# Mutating a minibinder against zebrafish NUDT18

The target is the 8-oxo-dGDP phosphatase NUDT18 from Danio rerio.

Target sequence: MDSQSSILEENLEKILRGEGLEFDSVAEQVDPVTLRKNVCYIVGAVIFNSKEEVLMVQEAKRECYGRWYLPAGRMEECESILEALQREVREEAGIDCQPITLLLVQEQGPRWVRFIFLAEETGGSLKTTAEADDESLQAHWWDRKSPLPLRAHDILSLIDAGLKYRRNPWFPVTQPVDFPCHVVCQRLFLTFISSRADADDRLWLLMSNNNTSHHPRLPIVVSFRTYISKAVSKLIEDCMPSSYISVHIRGILGVQHNGRIPGKTDGICFNTLVLLENTEEGAEIGSPPSLETDCYRWQEVTNQGLKAKIIERIKDGSVLPFQSL

Starting binder sequence: SEKVRITITVEGSPEEIREFLKRVEEIAKRLGLWVVVIREGNRVEIEIRGDPEEVKKLAEEILRIARELGLKVEVEIEVKE

Predicted structure:
Amino acid sequence: MDSQSSILEENLEKILRGEGLEFDSVAEQVDPVTLRKNVCYIVGAVIFNSKEEVLMVQEAKRECYGRWYLPAGRMEECESILEALQREVREEAGIDCQPITLLLVQEQGPRWVRFIFLAEETGGSLKTTAEADDESLQAHWWDRKSPLPLRAHDILSLIDAGLKYRRNPWFPVTQPVDFPCHVVCQRLFLTFISSRADADDRLWLLMSNNNTSHHPRLPIVVSFRTYISKAVSKLIEDCMPSSYISVHIRGILGVQHNGRIPGKTDGICFNTLVLLENTEEGAEIGSPPSLETDCYRWQEVTNQGLKAKIIERIKDGSVLPFQSL
Amino acid sequence: SEKVRITITVEGSPEEIREFLKRVEEIAKRLGLWVVVIREGNRVEIEIRGDPEEVKKLAEEILRIARELGLKVEVEIEVKE
């Protein structure tokens, strides 16, 4: 095994573990995104007590006064995603928390992203009505059965996901990692699985041919004016310009963000697991789609342990869910 | 000649989505159009690009299939010059 293959395999393992890789800038004239100017990041928390009651906050805003929701709010300048979560829970509910894992990432293009966490109480005291302010009126543990006037019902599936994860995790702990990024983008784990009836599956990854690098890199697609998930279609169009192409965004392997320098490191890199789907029932595909460019190539994953890990994540859906709204 | 891009978004159960995509693929391949399907859970986004008449024909077939299967549908039309 040469040194280039070993570096690639090590980097793939890091991404699979939810660790980051140094972000290589793409060569283009793209202005950095800026928090609260052209991107908005929201954090929200699902927190249970020992009775499996969920932490809820009562809204103070006139439009939804007295209605209940999860602790949630906008990220501020110079915060990490985890710092924003802990601040919002403390401000709205009076509770200190430790994030356990992301449960879901929601998006409406690069302008709006919401991070939903499972977290656990580590201290503090529930906010009482005597402590009511513009952030919230109070906080309570909800038994998930008693009538409670909700601000919106979108949180019910989030609470259920948090409970399910707590009881039986179906993807590895996935938390944001501290790596700077200047744009909203995806690093693509774009996969193709070749199946044959009498042989083990073969796994292919799409790799960039970068003449300035000593080792192959995963492709990066930048989100400008479209949904983050939709940015993959541009790469497909550039590489595979003919015929019907079907892809399944399986989810997120990791999230990279730093936020330390406003206007320069406010971006996010999502490490995204993507499968080229075979939609024909019973059909077997021996080779990945042809590429009409020399900017990319298919790389077979020949390390059996690594291949097995990746295929398992794809087939079981053992990845952080990614939802476009 | 000018090209048109239409985006159709559908939502449904996994079984409904699987049947939907099978039928869409058959029609898209028969017509020879550029089609990219992006699936994210139970949500499917279909991008079609080509001559306006051919794109509209495929889009109408897709909407007809979606209605037959009882899927939730949204349509977005972009005209490129």

All structures and binding outcomes described here are computed predictions, and none is a measurement.

## Round 1: E45Y

Binder Glu45, on strand 3, only grazes target Lys230. Modelled in the complex, the E45Y variant appears to be a stronger binder, and it becomes the baseline.

Tyr45 lies against target Tyr227 and Lys230 and hydrogen-bonds to Ser324, while binder Ile38 and Glu40 gain contacts nearby. The ring probably covers surface that glutamate leaves open, with its hydroxyl supplying a polar anchor.

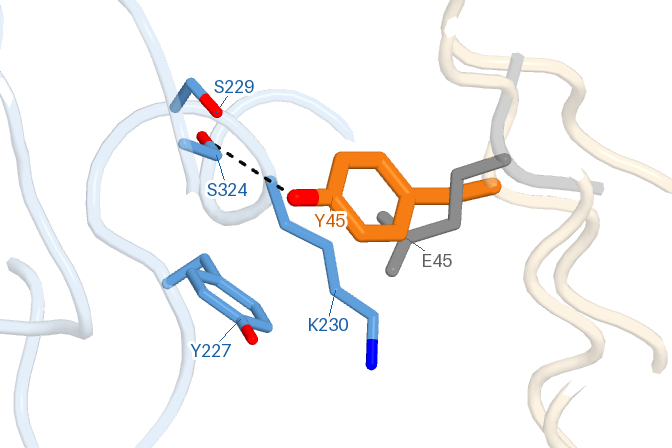
E45Y beside target Tyr227, Ser229, Lys230 and Ser324, with the old side chain gray, the new one orange and target residues blue. Only one of the repeated predictions is pictured each time, with dashes for its possible hydrogen bonds; only those that persist from model to model count as bonds in the text.

## Round 2: A28L/V35W/R49Y

Binder Ala28, on helix 1, and Val35, on strand 2, both rest against target Tyr244. Val35 also forms backbone hydrogen bonds with target Ser243 and Ile245, and binder Arg49, on strand 3, forms a salt bridge with target Glu237. With these mutations, the predicted grip loosens greatly, and the baseline stands.

Leu28 hardly reaches Tyr244, Trp35 touches it but loses the backbone bonds, and Tyr49 has no lasting partner. Crowding around Tyr244 and the missing salt bridge could both contribute, but their effects cannot be separated.

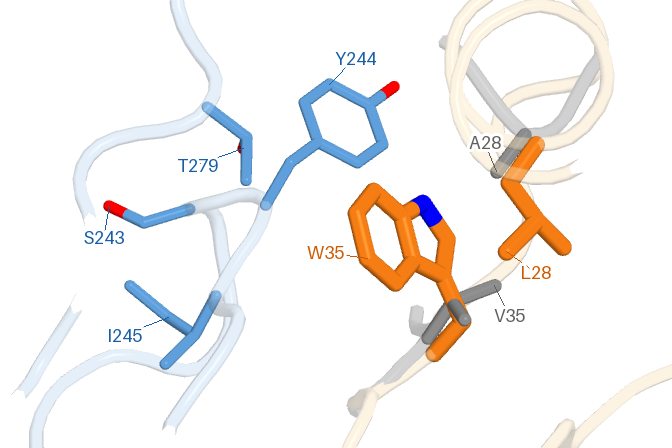
V35W and A28L with target Ser243, Tyr244, Ile245 and Thr279.

## Round 3: K80E/E81K

These mutations swap the charges of binder Lys80 and Glu81, which end strand 4 and make no sustained contact with the target. Next to the baseline, the variant is predicted to bind about equally well, and it is not kept.

Neither new side chain engages the target, which probably explains the indifference.

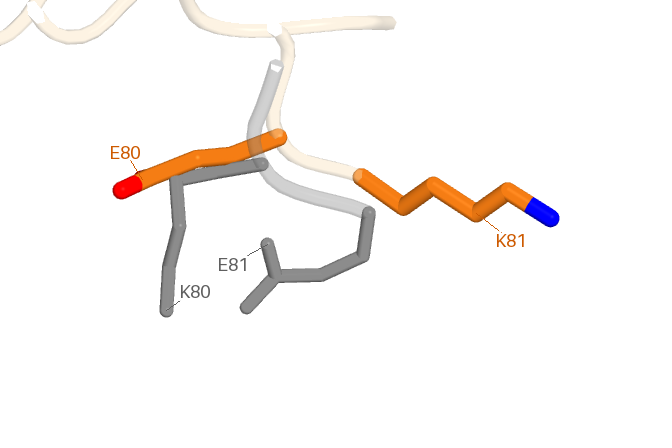
K80E and E81K, with no target residue near enough to be drawn.

## Round 4: T7I/K80E/E81K

The terminal swap is combined with a mutation of binder Thr7, which leans on target Lys230 from strand 1. Relative to the baseline, the computed association is essentially unaltered, and the mutations are set aside.

Ile7 meets the same lysine, and Glu80 now lies near the like charge of target Glu237. A larger, nonpolar side chain at position 7 seems to add little.

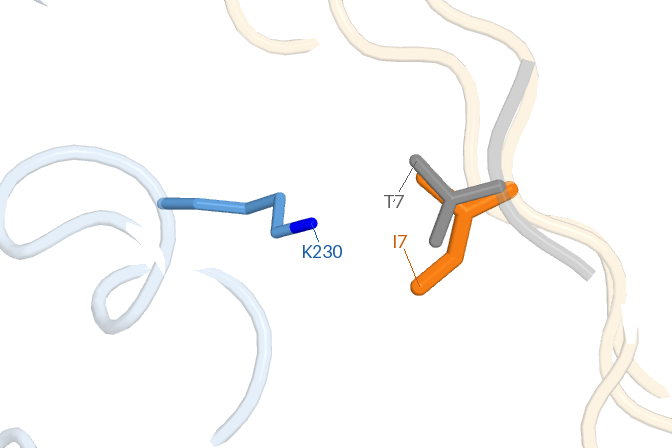
T7I beside target Lys230.

## Round 5: T7E

Binder Thr7, in contact with target Lys230, is replaced by an acidic residue. As a result of T7E, predicted affinity is neither gained nor lost, so threonine stays.

Glu7 forms a salt bridge with Lys230, but binder Glu47 loses its own bridge to that residue. The lysine apparently trades one partner for another.

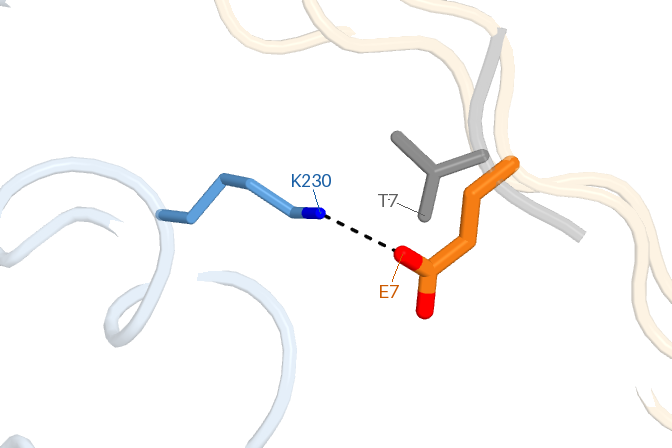
T7E beside target Lys230.

## Round 6: T9I/K80E/E81K

Binder Thr9, on strand 1, has no persistent target contact, and neither do the terminal residues mutated with it. In the modelled complex, this variant seems a slightly stronger binder, and all three mutations enter the baseline.

Ile9 settles against target Tyr227, while the terminus stays free. Because the swap alone makes no difference, the gain probably comes from isoleucine's hydrocarbon meeting the aromatic ring.

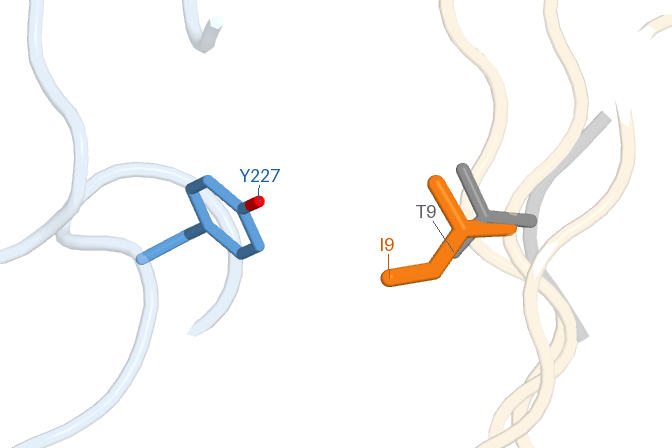
T9I beside target Tyr227.

## Round 7: W34Y

Binder Trp34, on strand 2, lies against target Glu237. When the binder is altered by W34Y, its predicted grip stays much as it was, and tryptophan is retained.

Tyr34 touches target Glu237 and Ser242 and hydrogen-bonds to the backbone of Ile236 and Met240. Binder Thr7, Ala28 and Ile38 lose contacts, so gains and losses may cancel.

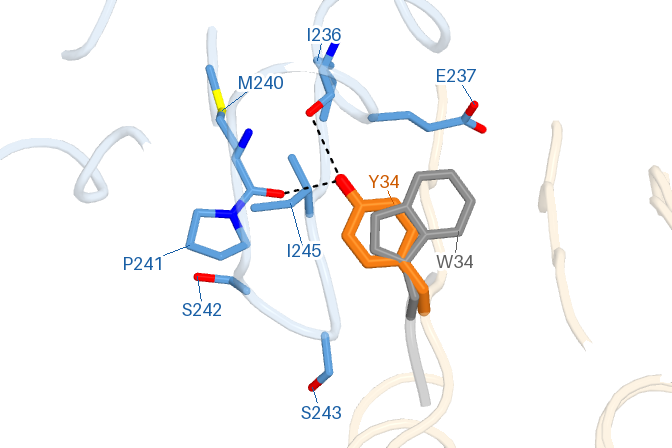
W34Y among target residues including Ile236, Glu237, Met240 and Ser242.

## Round 8: L21Y

Binder Leu21, on helix 1, just brushes target Tyr244. Next to the baseline, the L21Y variant is predicted to bind worse, and it is dropped.

Tyr21 reaches target Ser246 and hydrogen-bonds to it. Elsewhere, binder Glu40 loses contact with target Phe322, and binder Arg43 loses its hydrogen bond to target Tyr227. Accommodating the larger ring may shift the binder at a cost that the new bond does not repay.

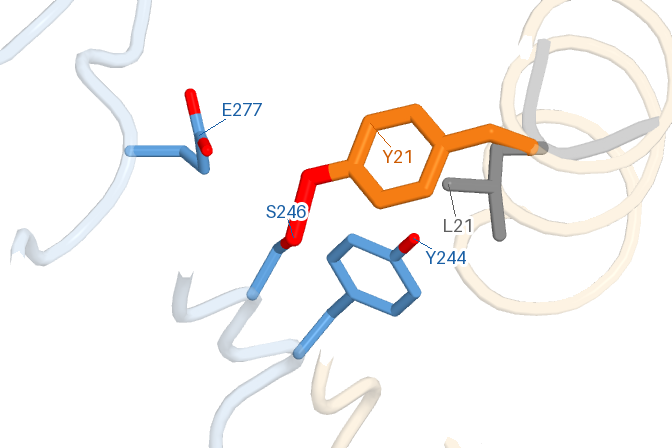
L21Y with target Tyr244, Ser246 and Glu277.

## Round 9: I9E

This mutation places a charge where binder Ile9 rests on target Tyr227. Relative to the baseline, I9E weakens the modelled association, so isoleucine stays.

Glu9 scarcely meets the ring, and binder Arg43 no longer lies against it. A carboxylate is probably a poor cover for this aromatic surface, in keeping with the apparent preference for isoleucine over threonine.

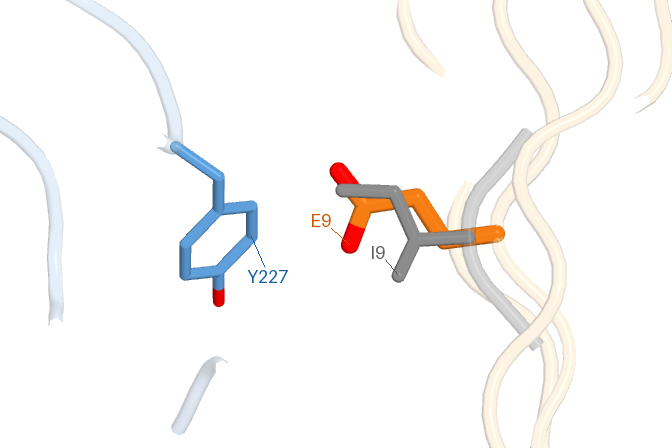
I9E beside target Tyr227.

## Round 10: T7V

Binder Thr7, still against target Lys230, exchanges its hydroxyl for a methyl group. T7V brings no clear gain or loss of computed affinity and is not adopted.

Val7 keeps the same contact. With threonine, isoleucine, glutamate and valine all faring alike, this position appears permissive.

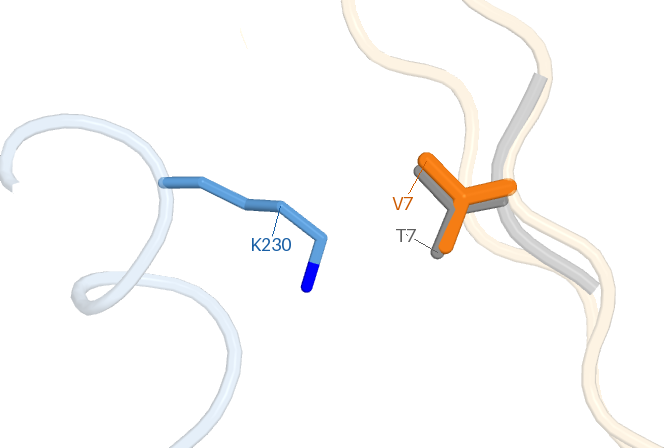
T7V beside target Lys230.

## Round 11: R30E/G32D

Binder Arg30, on helix 1, and Gly32, in the following loop, have no stable partners on the target. The modelled R30E/G32D variant is seemingly a slightly stronger binder, and it becomes the baseline.

Neither acidic residue engages the target, although nearby binder Trp34 gains contact with target Ile236. Direct contacts at the mutated positions do not explain the result; an effect on loop shape or overall charge is possible.

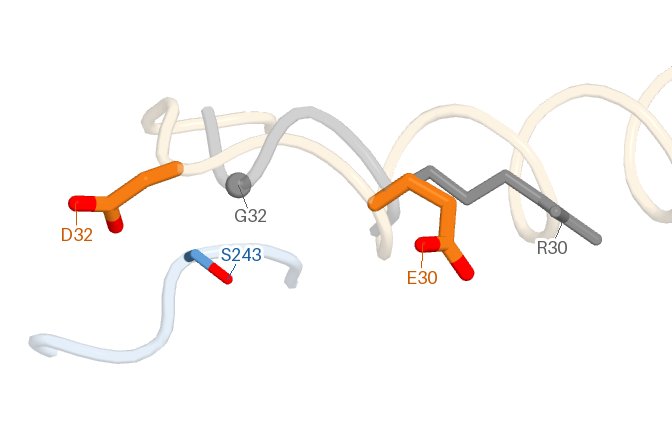
G32D and R30E with target Ser243.

## Round 12: Y45W

Binder Tyr45 touches target Tyr227 and Lys230 and hydrogen-bonds to Ser324. Y45W leaves the expected grip about as it was, and tyrosine remains.

Trp45 lies against all three residues but lacks the hydrogen bond. Its broader ring may compensate, suggesting that aromatic coverage matters more than the particular ring.

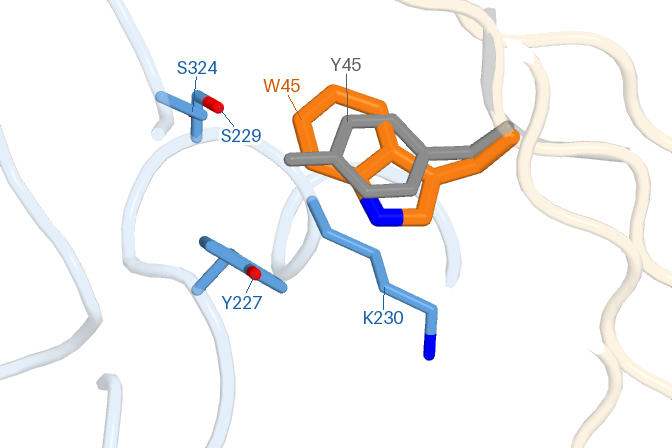
Y45W with target Tyr227, Ser229, Lys230 and Ser324.

## Round 13: V24I/E30R/Y45W

Binder Tyr45, beside target Tyr227, Lys230 and Ser324, is now mutated along with Val24 and Glu30, helix 1 residues that hold no target contact. Next to the baseline, this variant is expected to bind about equally well, and it is not carried forward.

Trp45 repeats its contacts, while Ile24 and Arg30 stay off the interface. Restoring arginine without evident cost hints that Glu30 is dispensable, though the accompanying mutations leave this uncertain.

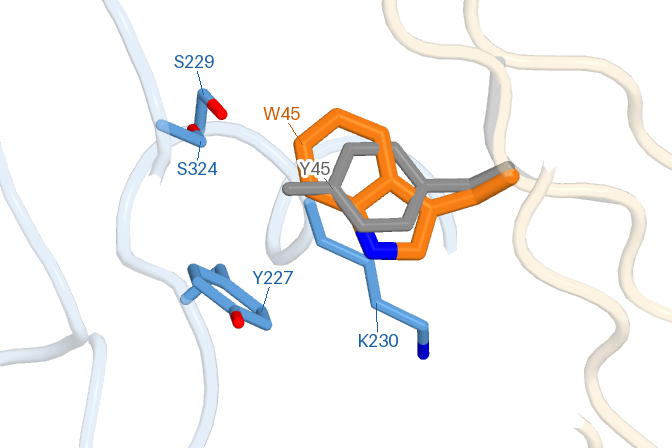
Y45W in the triple variant, with target Tyr227, Ser229, Lys230 and Ser324.

## Round 14: R5Y/R39W

Binder Arg5, on strand 1, forms a salt bridge with target Glu237. Binder Arg39, on strand 2, lies along target His248 and pairs its backbone with Val247 and Ile249. Relative to the baseline, R5Y/R39W weakens the predicted association, and both arginines stay.

Tyr5 touches and hydrogen-bonds to Glu237. Trp39 preserves the arginine's contacts and adds a hydrogen bond to target Ser246, but binder Val35 loses its backbone bond to target Ser243. The lost charge pair, the added bulk or both may be responsible.

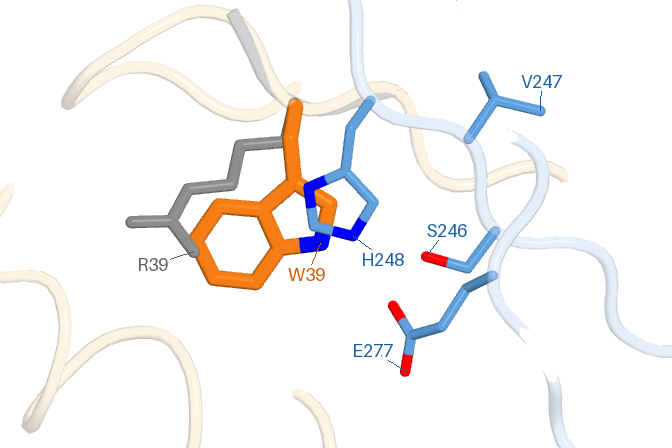
R39W with target Ser246, Val247, His248 and Glu277.

## The resulting design: T9I/R30E/G32D/E45Y/K80E/E81K

The best design is the baseline from round 11. It is predicted to bind far better than the starting design, and its interface is modelled with confidence.

Final binder sequence: SEKVRITIIVEGSPEEIREFLKRVEEIAKELDLWVVVIREGNRVYIEIRGDPEEVKKLAEEILRIARELGLKVEVEIEVEK

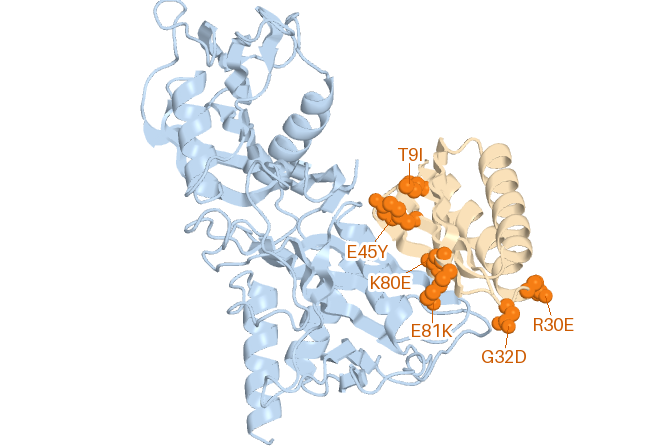
The final complex, with the target pale blue, the binder pale orange and side chains that differ from the start as orange spheres.

## What the predictions favor

The models favor a binder whose strand 2 pairs with the target's strand from Tyr244 to Ile249, through the backbones of binder Val35, Val37 and Arg39. Compact side chains at binder Ala28 and Val35 fit against target Tyr244, while hydrophobic Trp34, Val36 and Ile38 meet the target helix bearing Lys230 and Ile236.

The best-supported gains lie around target Tyr227, which favors an aromatic residue at binder position 45 and a nonpolar one such as isoleucine at position 9. Polar contacts complete the interface: binder Arg5 and Arg49 pair with target Glu237, binder Glu47 with target Lys230, and binder Glu40 with target Ser229 and Ser324. Binder positions 7, 34, 80 and 81 tolerate the alternatives tried.

The predictions argue against glutamate at binder position 9, tyrosine at 21, and combinations that add bulk along the paired strand while removing an arginine from target Glu237. A new hydrogen bond or salt bridge is expected to offer little when existing contacts are given up for it.